# Pairing a minibinder with a DUF5348 domain

The surface this binder covers is the open edge of a β-strand, flanked by loops and lined with aliphatic, aromatic and charged side chains. It belongs to a DUF5348 domain-containing protein from Ktedonobacteraceae. All structures and binding effects described here are computed, not measured.

Target sequence: MINQHEGGLSPGVLRYNTHHHKLQLNGQLLTPEVWIEICVFHRWIPGQVQSDAAGWYLQTRNHIGIRLRAGLTARVYVAQSPSCQETPLP

Starting minibinder, 85 residues: SISEESLKKIRKIAVEKFGFYKNKKKYGYIAVRINGRWYLAAFKRENDKPLLIIYADPEVQKILEKLSEEELKKLKILPIDIEIQ

A model of the two together, with the target as the first chain:
Amino acid sequence: MINQHEGGLSPGVLRYNTHHHKLQLNGQLLTPEVWIEICVFHRWIPGQVQSDAAGWYLQTRNHIGIRLRAGLTARVYVAQSPSCQETPLP
Amino acid sequence: SISEESLKKIRKIAVEKFGFYKNKKKYGYIAVRINGRWYLAAFKRENDKPLLIIYADPEVQKILEKLSEEELKKLKILPIDIEIQ
């Protein structure tokens, strides 16, 4: 099966995983530096998942972030390059 | 990118107009304009870098919209460039 990109690109809703204290998207935990897009401001906004003392945020370019929380619509972002991260198992 | 001088001005305005805390260890709140609408944002300094975090929450935006446009304009900091695909 070779359709891992489609599964990672489908929009979903962010959920909070209480066991790992991380957000998850489409059943996958989001870790720092993972690229996603969230649907806010009536647009898809790309950025990297990051954390701070107040929780999780999406770091966009120009040192601007967007606070992440469960309930936001999101999808995995791969427009920069198809990286090895698209194949999560070693 | 947002300079440190601009971030200091933003924090000063937010404290003076919205009563945000001056504590360096806490966020300050400001208003920013994106696509013609005002949003609440949190200013902080993290790891020697300025960071402005936008709250895209309809409940927060509703509260912000109760402020006068003149007060919001005085706190307008930077238009946020949002890429459209």

The binder's third strand runs along the target's edge, with Leu52 and Ile54 making backbone hydrogen bonds to target His63, Gly65 and Arg67. Swaps always refer to the binder, and each variant is compared with the running best, initially this starting design.

## I54V

With I54V, computed binding is essentially unchanged. Binder Ile54 rests against target Phe41 and Ile64. Valine, one carbon shorter, loses Ile64 but keeps Phe41 and the backbone bonds to Gly65 and Arg67, while binder Glu46 gains a hydrogen bond to target Tyr57. The swap is not carried forward.

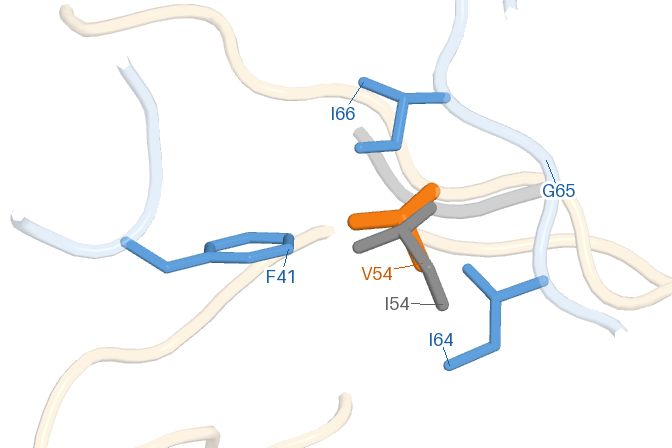
I54V near target Phe41, Ile64 and Gly65, with the old side chain gray, the new one orange and target residues blue. Each close-up shows one of several predicted models, with close polar atoms joined by dashes; some don't hold up in repeat predictions, and the text doesn't count them.

## I82D

I82D comes out behind in the prediction. Ile82, in the binder's fourth strand, has no persistent target contact, and the aspartate variant cannot be placed reliably. The contacts offer no explanation, though the isoleucine may support the binder's own fold.

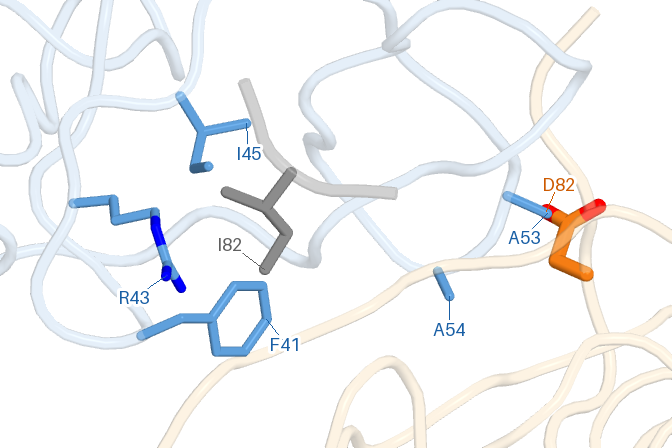
I82D overlaid on the earlier pose, with target Phe41, Arg43 and Ile45.

## I54S

Computed binding goes down sharply with I54S, and the binding mode becomes uncertain. Serine is small and polar, so it probably cannot cover target Phe41 as isoleucine or valine does.

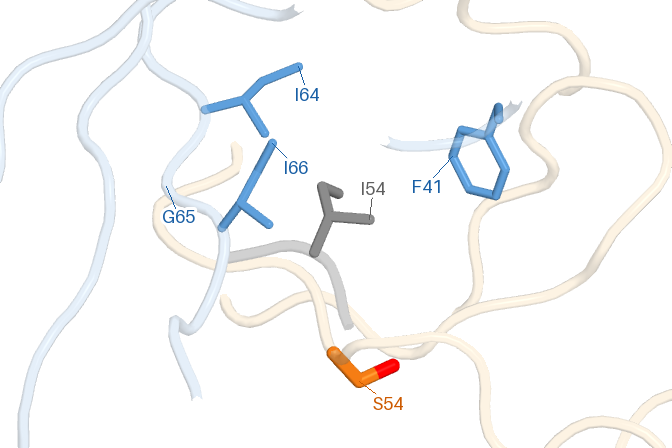
I54S beside target Phe41, Ile64, Gly65 and Ile66.

## I53N

I53N is expected to reduce affinity greatly. Binder Ile53 lies in the pairing strand, against target Tyr57, Gly65 and Arg67. With asparagine no dependable arrangement emerges, plausibly because a polar amide suits neither the strand nor the nonpolar parts of these neighbors.

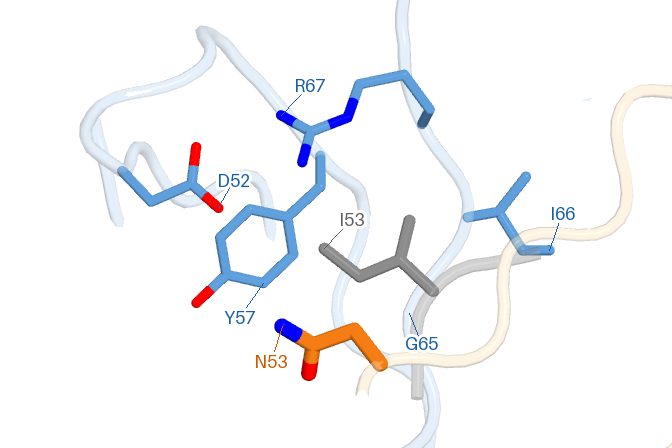
I53N on the earlier pose, near target Tyr57, Gly65 and Arg67.

## I54A

I54A falls far behind in the prediction, with no settled position on the target. Alanine is nonpolar, so serine's hydroxyl is unlikely to be the whole problem. A lone methyl probably offers target Phe41 and Ile64 too little, and alanine favors strands less than isoleucine does.

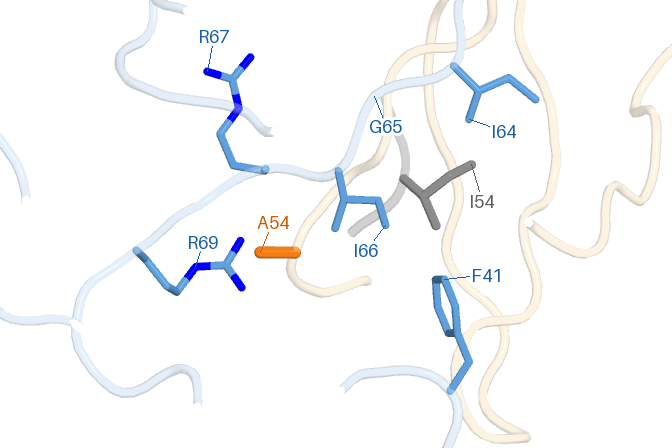
I54A superposed on the earlier pose, with target Phe41, Ile64 and Arg67.

## Y39F + E46S + L52N

Under Y39F + E46S + L52N, computed binding drops steeply and the docking is unresolved. In the running best, second-strand Tyr39 leans on target Phe41, loop residue Glu46 has no lasting target contact, and Leu52 bonds through its backbone to target His63 and Gly65. Asparagine could destabilize that pairing, but no swap is tested alone.

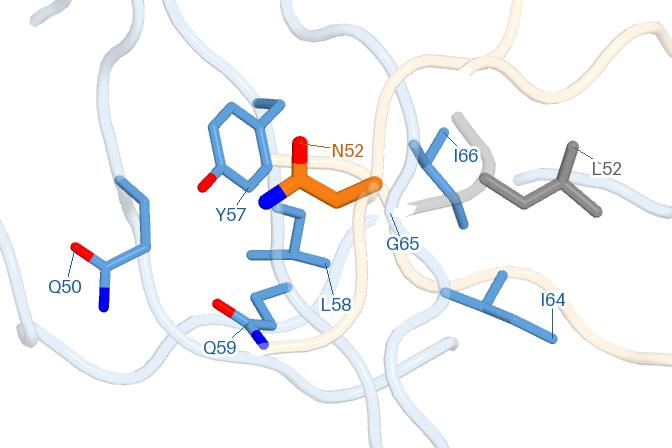
L52N on the earlier pose, among target Tyr57, Ile64 and Gly65.

## Y27I + R45E + N47D

Y27I + R45E + N47D is expected to reduce affinity. All three positions sit in binder loops without stable target contacts, yet the variant's placement is uncertain. It loses an aromatic ring and becomes more negative, but the contacts do not show which change matters.

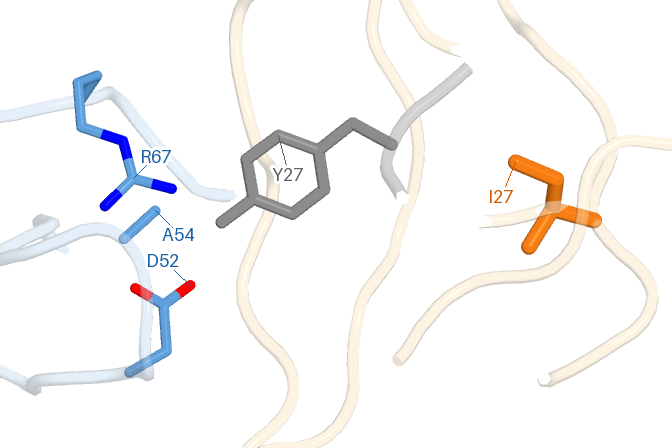
Y27I laid over the earlier pose, with target Asp52, Ala54 and Arg67.

## I54H

I54H sends computed binding far down and leaves no trustworthy model of the complex. Histidine has bulk, but its flat, polar ring is presumably a poor substitute for a branched hydrocarbon beside target Phe41 and Ile64.

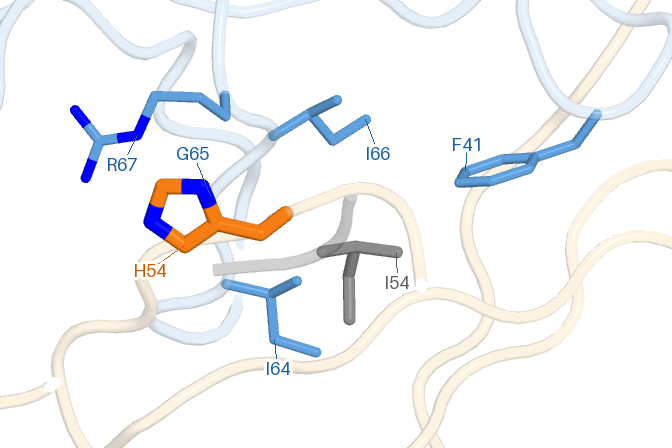
I54H on the earlier pose, next to target Phe41, Ile64 and Gly65.

## Y27P + K49L + L52Q

The prediction puts Y27P + K49L + L52Q far behind, without a clear binding mode. Loop residue Tyr27 makes no regular target contact, Lys49 only grazes target His63, and Leu52 belongs to the strand pairing. Both variants with a polar residue at 52 fare badly, which casts suspicion on that position, although the accompanying swaps, including a backbone-restricting proline here, could be responsible.

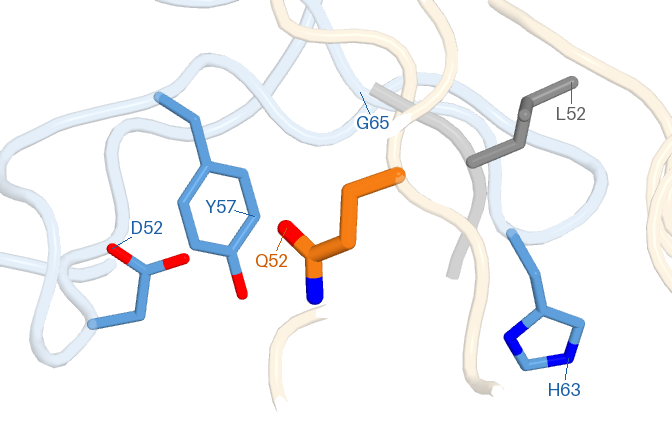
L52Q overlaid on the earlier pose, near target Tyr57, His63 and Gly65.

## I54Q

I54Q is expected to reduce affinity severely, and its orientation on the target is undetermined. Glutamine is long enough to reach target Phe41, but it is flexible and ends in an amide. Taken together, the swaps at 54 suggest a need for a hydrophobic, β-branched side chain.

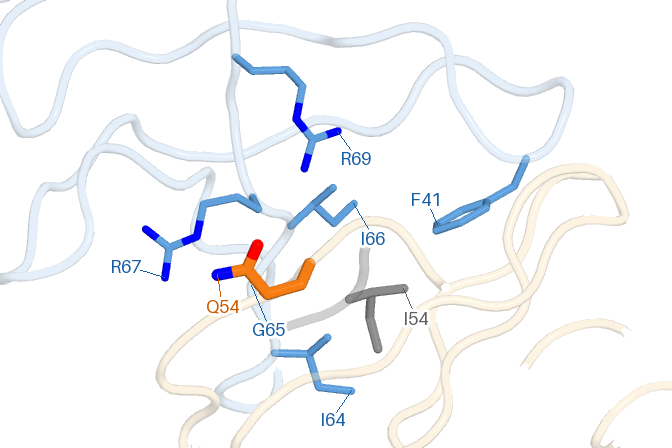
I54Q superposed on the earlier pose, with target Phe41, Ile64 and Ile66.

## I82Q

For I82Q, computed binding goes down a long way, again with no reliable placement. Neutral glutamine fares worse than aspartate, so charge alone cannot explain this position. Since binder Ile82 has no steady partner on the target, an indirect role for its hydrophobic side chain seems likelier.

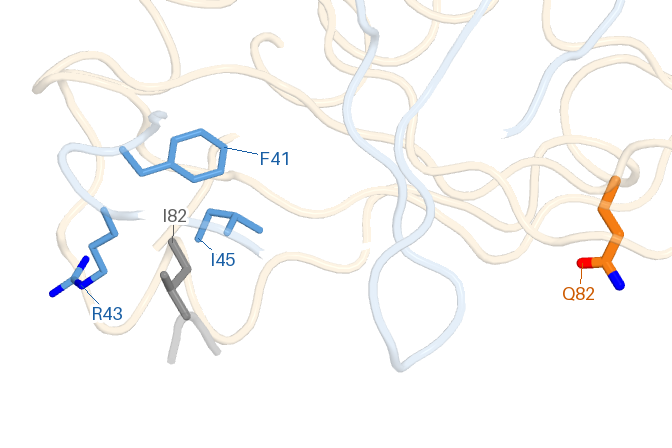
I82Q on the earlier pose, with target Phe41, Arg43 and Ile45.

## A56V

A56V comes out far ahead in the prediction. Binder Ala56, in the loop just past the pairing strand, touches target Val40 and Phe41. Valine keeps both contacts and adds a backbone hydrogen bond to target Arg69. Its two extra methyl groups probably fill this hydrophobic spot better and may position the loop for that bond. This variant becomes the running best.

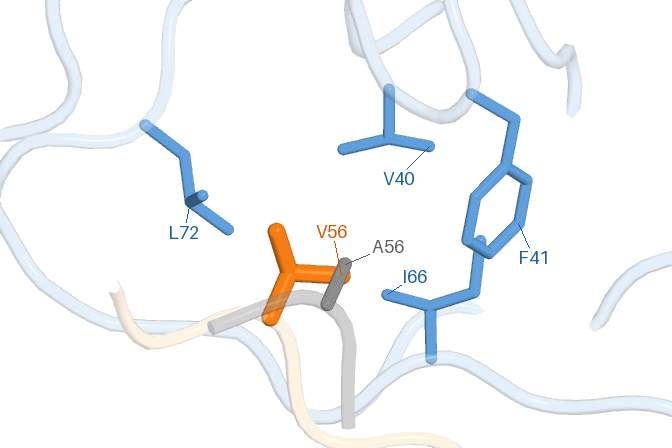
A56V beside target Val40, Phe41, Ile66 and Leu72.

## I53V

Added to the A56V design, I53V takes computed binding steeply down. Binder Ile53 touches target Tyr57, Gly65 and Arg67, whereas valine reaches only Arg67. The binder also shifts, and its Ile54 loses target Phe41. The shortening tolerated at 54 is costly here, which, together with I53N, suggests that 53 needs both nonpolar character and reach.

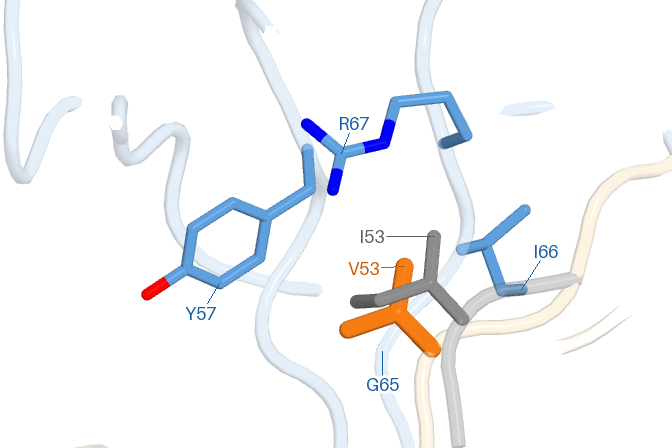
I53V near target Tyr57, Gly65 and Arg67.

## Y21N + V32L + A42E

Y21N + V32L + A42E is expected to enhance affinity greatly. Binder positions 21, in a loop, and 32, in the first strand, have no sustained target contact before or after. In the second strand, Ala42 has none either, but Glu42 forms a salt bridge with target Arg67, despite lying near the like charge of target Asp52.

Other contacts rearrange. Binder Ser1 meets target His42, and binder Ile2 leaves target Ile64 for Phe41, adding a backbone hydrogen bond to Arg43. Binder Ile34 loses target Phe41, and Leu52 loses target Ile64. The salt bridge is an attractive explanation, but no variant isolates it. All three swaps join A56V in the running best.

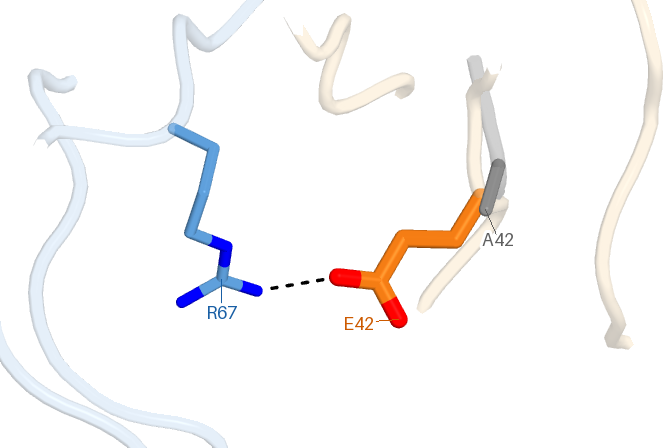
A42E with target Arg67.

## R11L

With R11L, computed binding goes down. Arg11, in the binder's first helix, lies against target His63 and Ile64 and hydrogen-bonds to the His63 backbone. Leucine keeps the packing but cannot make that bond. Binder Leu52 and Ile54 gain contact with target Ile64, while Leu7 loses target Phe41. The added nonpolar contact apparently does not make up for these losses, and Arg11 stays.

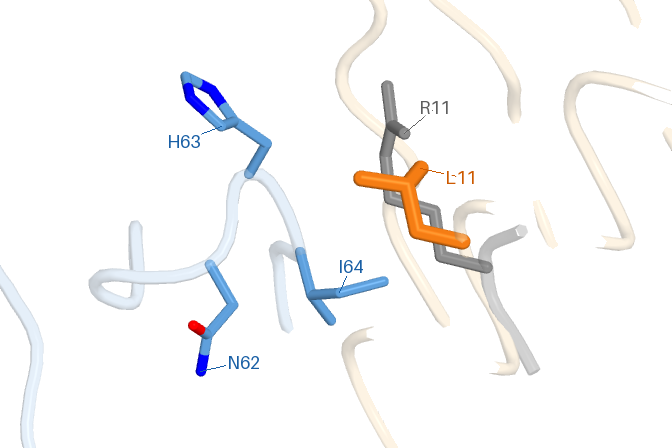
R11L next to target Asn62, His63 and Ile64.

## V56Q

V56Q ends up far behind in the prediction, with no well-defined complex. Binder Val56 contacts target Val40 and Phe41 and bonds through its backbone to Arg69. Glutamine is probably too long and polar for a spot that accepts alanine and favors valine.

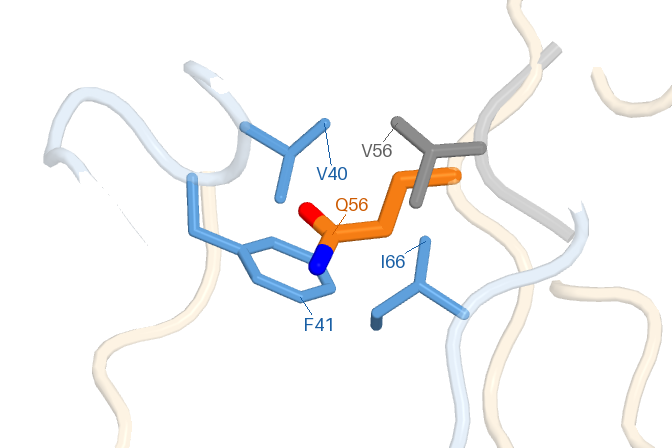
V56Q laid over the earlier pose, with target Val40, Phe41 and Ile66.

## The final design

The best design overall carries Y21N + V32L + A42E + A56V. It comes out far ahead of the start in the prediction, with a confidently modelled interface.

Final sequence: SISEESLKKIRKIAVEKFGFNKNKKKYGYIALRINGRWYLAEFKRENDKPLLIIYVDPEVQKILEKLSEEELKKLKILPIDIEIQ

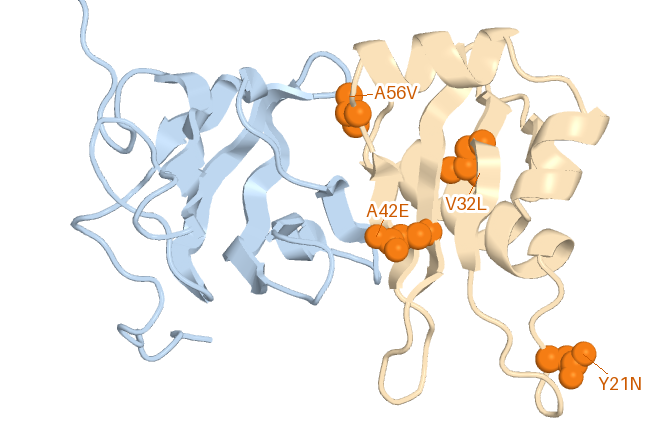
The final complex, with the target pale blue, the binder pale orange and side chains that differ from the start as orange spheres.

## What this target wants

The predictions favor a binder strand paired with target His63, Gly65 and Arg67 through the backbone of positions 52 and 54. Its side chains matter too: isoleucine at 53 to reach target Tyr57, isoleucine or valine at 54 and, less certainly, leucine at 52. Just beyond the strand, valine at 56 suits target Val40 and Phe41, the latter also covered by binder Ile2, Leu7 and Tyr39.

Around this core, the models favor polar partners. Binder Arg11 bonds to the target's His63 backbone, while Glu42 and Asp57 form salt bridges with target Arg67 and Arg69, although neither bridge is tested alone.

The predictions argue against polar residues at 53, 54 and 56, shortening 53, shrinking 54 to alanine, and trading Arg11 for leucine. They also favor keeping Ile82, even though it makes no lasting contact with the target.